Antibody Fv design against an Imm1 family immunity protein

The target is an Imm1 family immunity protein from Actinokineospora inagensis.

Target sequence: MTFATAYYSRVHESVGIPLASAEELDALLVDLSTQPYPIAVQVYFEDDPTTPEFAIGVDRDHGVLYHSGRSHHGIWYSHDPTTSTAGVTEYENMDTPVEMPDSARLPLTQIRAAAAEFFHSRGDRPTSIAWREQT

Starting heavy (HC) and light (LC) variable domains, each numbered sequentially: VH: EVQLQQSGAELVRPGASVKLSCTASGFTFNLYSMHWVKQRPEQGLEWIGRIYPRRGTTRYAPKFQDKATITADTSSNTAYLQLSSLTSEDTAVYYCTRGNSNFNPYFEYWGQGTTLTVSS VL: DIQMTQTTSSLSASLGDRVTISCRASQDIGKSLNWYQQKPDGTVKLLIYYTSRLQSGVPSRFSGSGSGTDYSLTISNLEQEDIATYFCQQSHNNLYTFGGGTKLEIK

This is the structural model for those sequences.
């Protein structure tokens, strides 16, 4: 059986939240979008130690993506080519804040579709959105 | 309680290599980035590099790219810093520190430091 | 790379004083600026992250401010335990450069 595991809170940090399908990942993102503060979730395929680093920030009707691994060396964030903002938003991950760039914010519908791509490819960087390397 | 326990002081000769260790407890090792920081006497702190333990992926400051090798053993919750071709410039205290997450961190917890002395 | 400058390397103050330690970045770092305390025995801990946010367990007499390239750490009502060296550090890019440190002594 192939599945992924999600991590976003120290409450479940030892085991994680099992995800048996892209639909379960999507349902988690929708649930997190109802929270009154931004939350970032990491997703891994536990049977593949080479799973790229992948994090999904959810902030109401927007989100951000982080990806690092495989053919994409370095640190990559989703990118909204229509913005030039240099700010950051803090997302809760493992009960502490992490910064993600505001230039990475996209509509949540695009973030959810890209997350499904990541799941179906078992870790490849989604192609449905633009990316920018953090230098 | 989060703890980072570093290996003891080292006295080594120029040209040798050394491997320093940092053993973690009180958190799930694979979920946080581990970093190494150098401090020479009367000087500031220099970030050496980091490892994400689950994948073993690393990143180094350019100055340390040919000097340092960072590894981790997830079964023993231990990160390592290996320094090669030692010179007097490598005499320093070396800290391990944990990021607040394994992506885009700040340095939330610090080990006690390990003193390395390179002397002939 | 991003250079972090603390022009004051050492300062002396009296118990109860208010002190301010400055840090300047060579470029805009978007408030991605952290402060660390190193005690004389070598112990290092995080004080402030993202310019002004207090780490858990840090006394409220510590505060941070700034934007763009200019940042500061303020210690109000200075206590003996505040004898330390203070470092700023940027996390805007993934190279994490530190300032040179400011050593605080009680006179």
């Amino acid at each position: 059986m192939t599945f992924a595991t999600a991590y976003y809170s120290r409450v479940h940090e030892s085991v994680g939240i099992p995800l048996a399908s892209a639909e379960e990942l999507d349902a988690l993102l929708v649930d997190l979008s109802t929270q009154p503060y931004p939350i970032a979730v990491q997703v891994y395929f536990e049977d593949d130690p080479t799973t790229p680093e992948f994090a999904i920030g959810v902030d109401r009707d927007h989100g951000v993506l982080y990806h690092s691994g495989r053919s994409h060396h370095g640190i990559w964030y989703s990118h909204d080519p229509t913005t030039s903002t240099a700010g950051v938003t803090e997302y809760e991950n493992m009960d502490t804040p992490v910064e993600m760039p505001d230039s990475a914010r996209l509509p949540l519908t695009q973030i959810r579709a890209a997350a499904a791509e990541f799941f179906h490819s078992r870790g490849d960087r989604p192609t449905s959105i633009a990316w920018r390397e953090q230098t | 309680e989060v703890q980072l326990q570093q290996s003891g002081a080292e006295l080594v000769r120029p040209g040798a290599s050394v491997k320093l260790s940092c053993t973690a407890s009180g958190f799930t090792f694979n979920l946080y980035s581990m970093h190494w920081v150098k401090q020479r006497p009367e000087q500031g702190l220099e970030w050496i590099g980091r490892i994400y333990p689950r994948r073993g992926t690393t990143r180094y400051a350019p100055k340390f790219q040919d000097k340092a090798t960072i590894t981790a053993d997830t079964s023993s919750n231990t990160a390592y810093l290996q320094l090669s071709s030692l010179t007097s410039e490598d005499t320093a205290v070396y800290y391990c520190t944990r990021g607040n997450s394994n992506f885009n961190p700040y340095f939330e917890y610090w080990g006690q430091g390990t003193t390395l002395t390179v002397s002939s | 790379d991003i250079q972090m400058t603390q022009t004051t390397s050492s300062l002396s103050a009296s118990l109860g004083d208010r002190v301010t330690i400055s840090c300047r970045a060579s470029q805009d770092i978007g408030k991605s600026l952290n402060w660390y305390q190193q005690k004389p025995d070598g112990t290092v801990k995080l004080l402030i992250y993202y310019t002004s946010r207090l780490q858990s367990g840090v006394p409220s007499r510590f505060s941070g401010s700034g934007s763009g390239t200019d940042y500061s750490l303020t210690i109000s009502n200075l206590e003996q335990e505040d004898i330390a060296t203070y470092f700023c550090q940027q996390s805007h890019n993934n190279l994490y450069t530190f300032g040179g440190g400011t050593k605080l002594e009680i006179k």

All structures and binding outcomes here are computed predictions, not measurements.

The first step replaces T with F at HC position 28 and E with S at HC position 108. Given these replacements, predicted binding drops sharply. Beforehand, HC T28 in CDR-H1 rests against target E13, and HC E108 in CDR-H3 forms a salt bridge with target R10. Serine cannot supply that charge and phenylalanine needs more room, but the variant cannot be placed reliably on the target, and neither replacement can be singled out. The starting design stays.

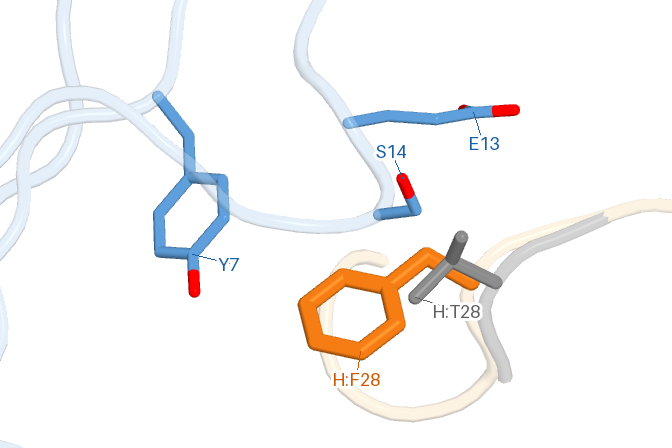
HC T to F at position 28, with the variant laid onto the earlier pose near target Y7, E13 and S14; the old side chain is gray, the new one orange and the target's residues blue. In every panel, a dashed line is a polar contact in that particular model; some don't hold up in repeat predictions, and the text doesn't count them.

Next comes K to S at LC position 31, in CDR-L1, and there is reason to expect stronger binding. The lysine only grazes target E99, and the serine has no lasting contact. Elsewhere, HC T28 gains a hydrogen bond to target E13, while LC Y50 gains one to the backbone of target P97 and stops packing on target E90. Shortening a long, little-used side chain may let the nearby loops settle better. LC S31 is carried forward.

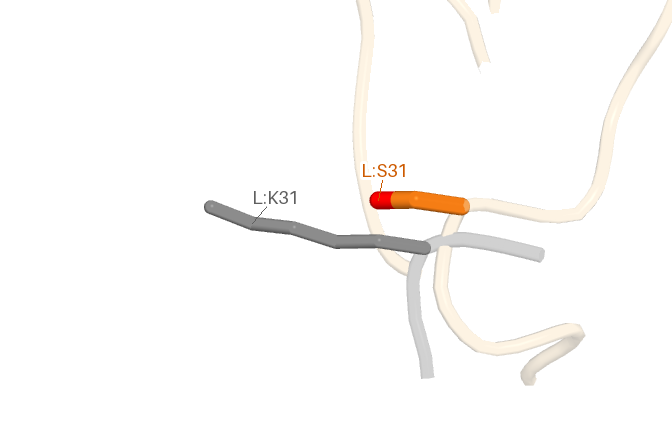
LC K to S at position 31, with no target residue close enough to be drawn.

Replacing R with Y at HC position 50 and S with G at LC position 32 strengthens predicted binding. HC R50, in CDR-H2, only brushes target I75, while LC S32, in CDR-L1, hydrogen-bonds to target E99. Neither new residue holds a contact, and LC N94 loses its hydrogen bond to target Q134. The contacts do not explain the gain, and the credit cannot be divided. Both replacements are kept.

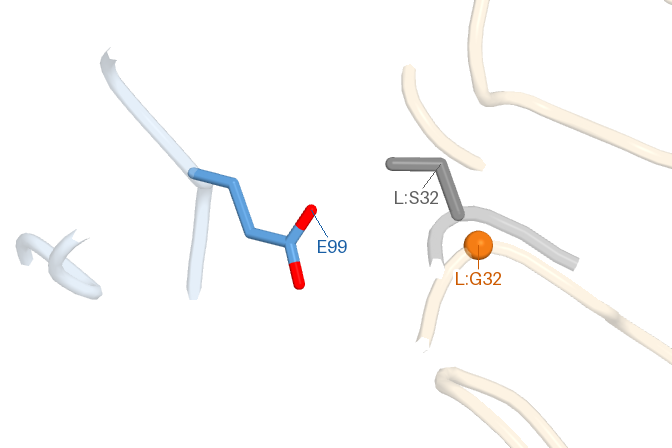
LC S to G at position 32, beside target E99.

In comparison to the best design so far, the binder carrying N to Q at HC position 100 and S to T at LC position 31 shows a loss of predicted affinity. HC N100, in CDR-H3, packs on target T96 and hydrogen-bonds to it and to target R10, partly through its own backbone. The longer glutamine bonds to target N93 instead. LC S31 by now hydrogen-bonds to target E99, and threonine does too. Among other shifts, HC Y32 loses its bond to target R10, and HC Y52 moves from target E53 to target Y44. The glutamine's extra reach is a plausible cause, though it is not tested alone. Both replacements are dropped.

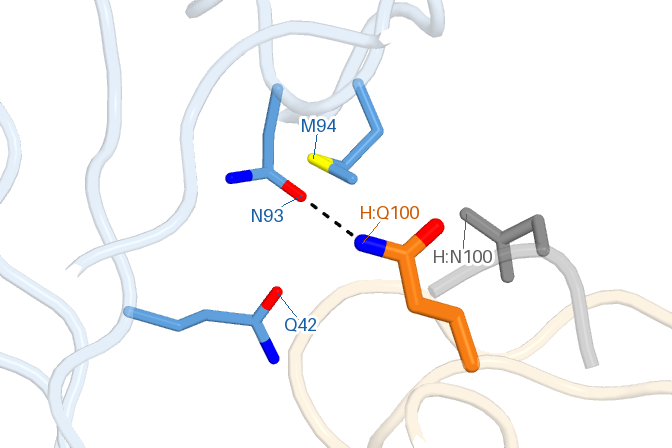
HC N to Q at position 100, with the old binder laid onto the new pose near target Q42, N93 and M94.

Given Y to G at LC position 50, in CDR-L2, modelled binding falls steeply. The tyrosine lies across target P97, V98 and E99 and hydrogen-bonds to the backbone of the first and last. Glycine keeps none of this. A broad ring with a polar tip appears well suited to this stretch of strand, and LC Y50 stays.

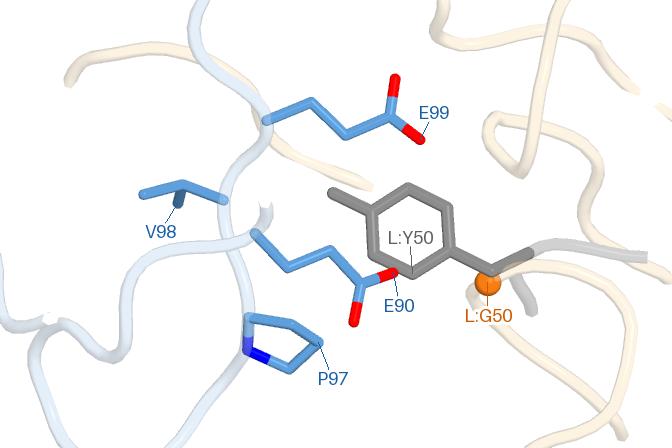
LC Y to G at position 50, with target E90, P97, V98 and E99.

There is reason to expect that R to L at LC position 53, also in CDR-L2, makes binding weaker. The arginine forms a salt bridge with target E90, whereas the uncharged leucine only skims target E90 and P97. A new hydrogen bond from the backbone of LC H92 to target Q134 apparently does not make up for the lost charge pair. The arginine is retained.

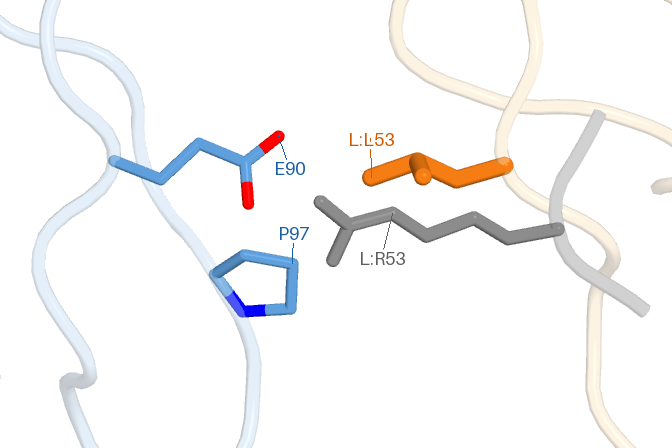
LC R to L at position 53, near target E90 and P97.

In CDR-H2, Y to L at HC position 52 greatly strengthens predicted binding. Both side chains pack on target E53. LC N94 regains its hydrogen bond to target Q134, and LC Y50 loses its bond to the backbone of target E99. A compact aliphatic side chain may fit better here than a ring, although the contacts alone do not account for so large a gain. HC L52 joins the best design so far.

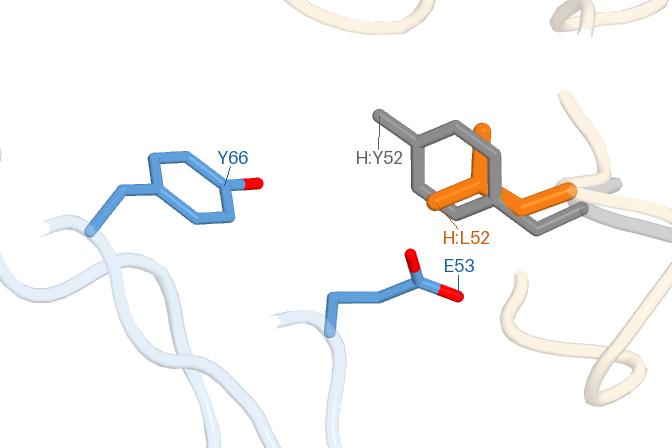
HC Y to L at position 52, with target E53 and Y66.

Compared with that design, the binder carrying L to F at HC position 31, in CDR-H1, shows a large loss of predicted affinity. Leucine and phenylalanine both pack on target Y7 and E13, so the contacts offer no clear reason. The larger, stiffer ring may simply sit less comfortably. The leucine stays.

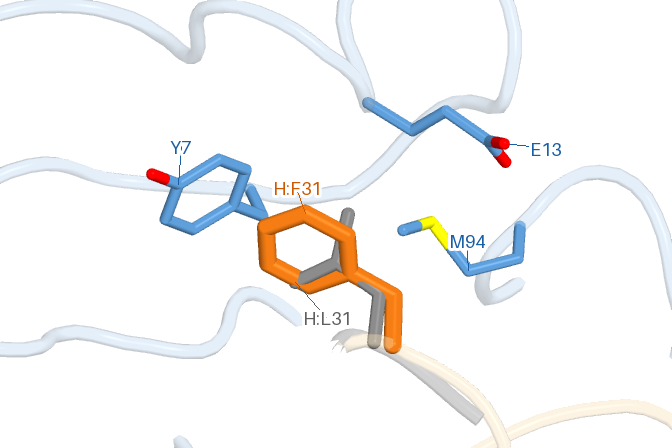
HC L to F at position 31, with target Y7, E13 and M94.

With R to F at HC position 98, at the base of CDR-H3, predicted binding drops sharply. The arginine lies close to target R10, a pairing of like charges that looks unfavorable. Yet phenylalanine makes no stable contact and the pose shifts. HC Y32 loses its bond to target R10 and its packing on target M94, and HC N100 loses a bond to target T96. The arginine may support the surrounding loops, and it is retained.

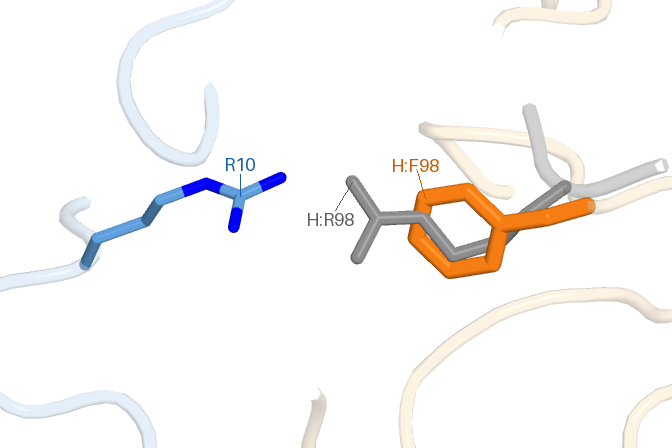
HC R to F at position 98, near target R10.

The next step pairs R to S at HC position 98 with N to G at LC position 93, and much weaker binding is expected. The serine has no lasting target contact, and the backbone of HC N100 loses its bond to target R10. In CDR-L3, asparagine and glycine both only graze the target's C-terminus, while LC N94 switches its hydrogen bond to the backbone of target Q134. The result fits a supporting role for HC R98, though the glycine may contribute. Neither replacement is kept.

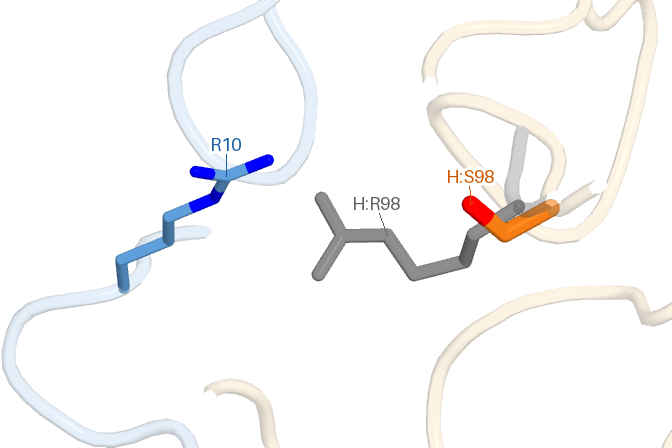
HC R to S at position 98, near target R10.

Replacing E with W at HC position 108 greatly weakens modelled binding. The salt bridge with target R10 gives way to packing on target T96. HC Y32 and HC N100 also lose their hydrogen bonds to target R10, and HC N104 loses its bond to the backbone of target E99. The glutamate probably holds target R10 in place for its other partners, which would also fit the first step. HC E108 stays.

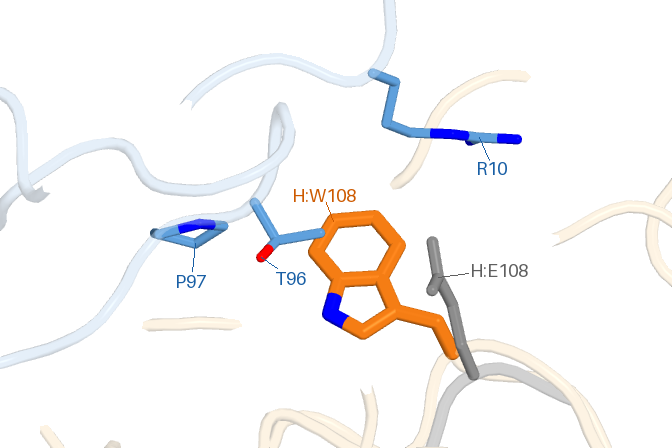
HC E to W at position 108, with target R10, T96 and P97.

Against the best design so far, the binder carrying Y to K at HC position 32, in CDR-H1, shows far lower predicted affinity. The tyrosine hydrogen-bonds to target R10 and E13 and packs on target E13 and M94. Lysine offers only a salt bridge with target E13, and the backbone bonds from HC T28 to target E13 and from HC N100 to target R10 disappear. One charge pair seems a poor substitute for a ring that ties several residues together. The tyrosine remains.

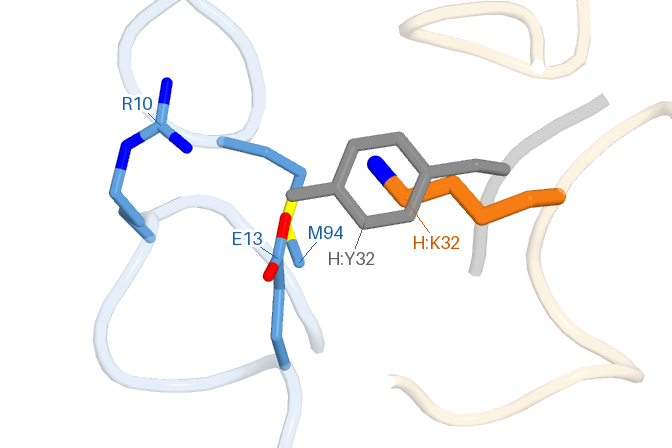
HC Y to K at position 32, with target R10, E13 and M94.

Given R to S at HC position 54, in CDR-H2, predicted binding falls a long way. The arginine packs on target Y44 and forms a salt bridge with target E46, and the short, neutral serine does neither. New hydrogen bonds appear elsewhere, including HC Y50 to target E53, but HC N100 loses contacts with target R10 and T96. Both length and charge appear useful here, and HC R54 stays.

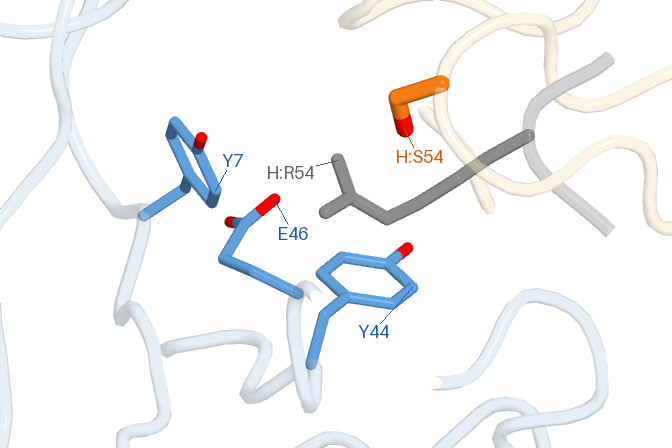
HC R to S at position 54, with target Y7, Y44 and E46.

There is reason to expect that L to H at HC position 52 weakens binding. Histidine still packs on target E53, and HC N104 gains a hydrogen bond to target Y77. Since tyrosine also trails leucine here, the site seems to prefer an aliphatic side chain to a polar ring. The leucine is kept.

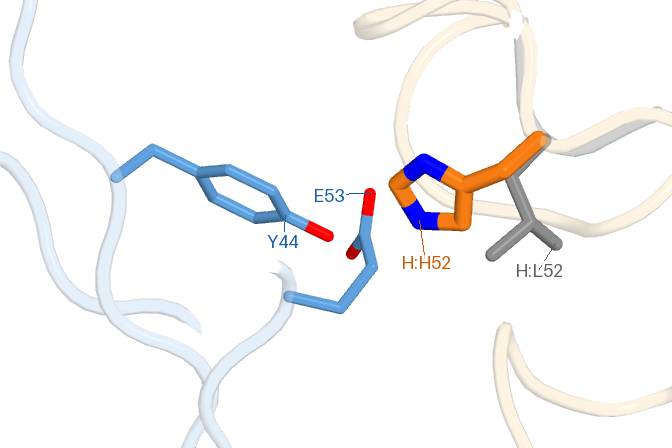
HC L to H at position 52, with target Y44 and E53.

In CDR-H2, R to A at HC position 59 weakens predicted binding. The arginine only lightly touches target I75, and alanine has no regular contact. That light touch, or support for neighboring loops, may matter, but the contacts say little. The arginine stays.

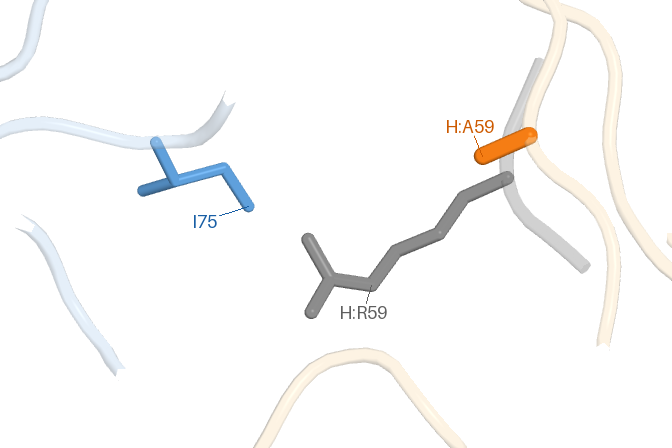
HC R to A at position 59, near target I75.

In comparison to the best design so far, the binder carrying Y to Q at HC position 109, in CDR-H3, shows a gain in predicted affinity. Neither residue has a consistent target contact, and HC N104 loses its bond to the backbone of target E99, so any benefit is presumably indirect. The replacement is kept.

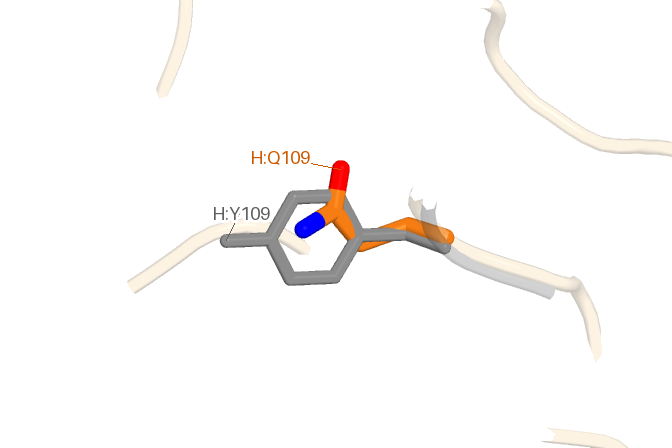
HC Y to Q at position 109, with no target residue close enough to be drawn.

The best design overall carries R to Y at 50, Y to L at 52 and Y to Q at 109 in the HC, with K to S at 31 and S to G at 32 in the LC. It is predicted to bind far better than the start, with a confidently modelled interface.

Final sequences: VH: EVQLQQSGAELVRPGASVKLSCTASGFTFNLYSMHWVKQRPEQGLEWIGYILPRRGTTRYAPKFQDKATITADTSSNTAYLQLSSLTSEDTAVYYCTRGNSNFNPYFEQWGQGTTLTVSS VL: DIQMTQTTSSLSASLGDRVTISCRASQDIGSGLNWYQQKPDGTVKLLIYYTSRLQSGVPSRFSGSGSGTDYSLTISNLEQEDIATYFCQQSHNNLYTFGGGTKLEIK

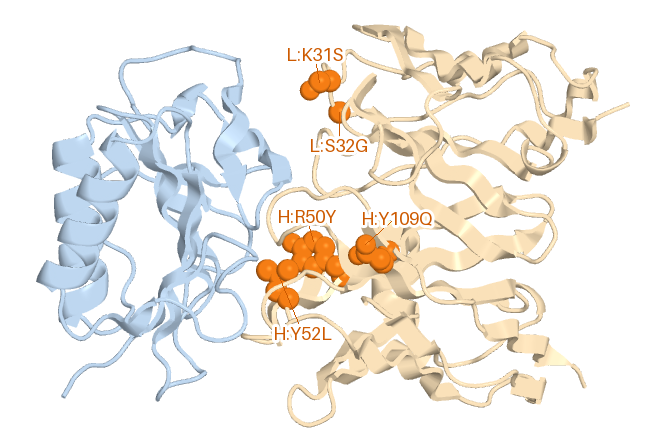
The whole final complex, with the target pale blue, the binder pale orange and the side chains that differ from the start as orange spheres.

Against this target, the predictions favor a network around the loop residues R10 and E13: an acid at HC 108, tyrosine at HC 32, asparagine at HC 100 and, despite its like charge, arginine at HC 98. They favor arginines at HC 54 and LC 53 to pair with target E46 and E90, and tyrosine at LC 50 to cover the strand from target P97 to E99. Leucine does better than the rings tried at HC 31, against target Y7 and E13, and at HC 52, against target E53. A small serine suits LC 31 near target E99, and arginine is preferred to alanine at HC 59 near target I75.

The final model also rests on HC F103, which packs on target Q42, A55, Y66, N93, V98 and M100, and on HC R55, which contacts target Y44, F45, P49, T51 and E53, though neither is varied. The predictions argue against giving up the existing salt bridges, removing the tyrosines that touch several target residues, or replacing a residue merely because its contacts look sparse or its charge looks mismatched.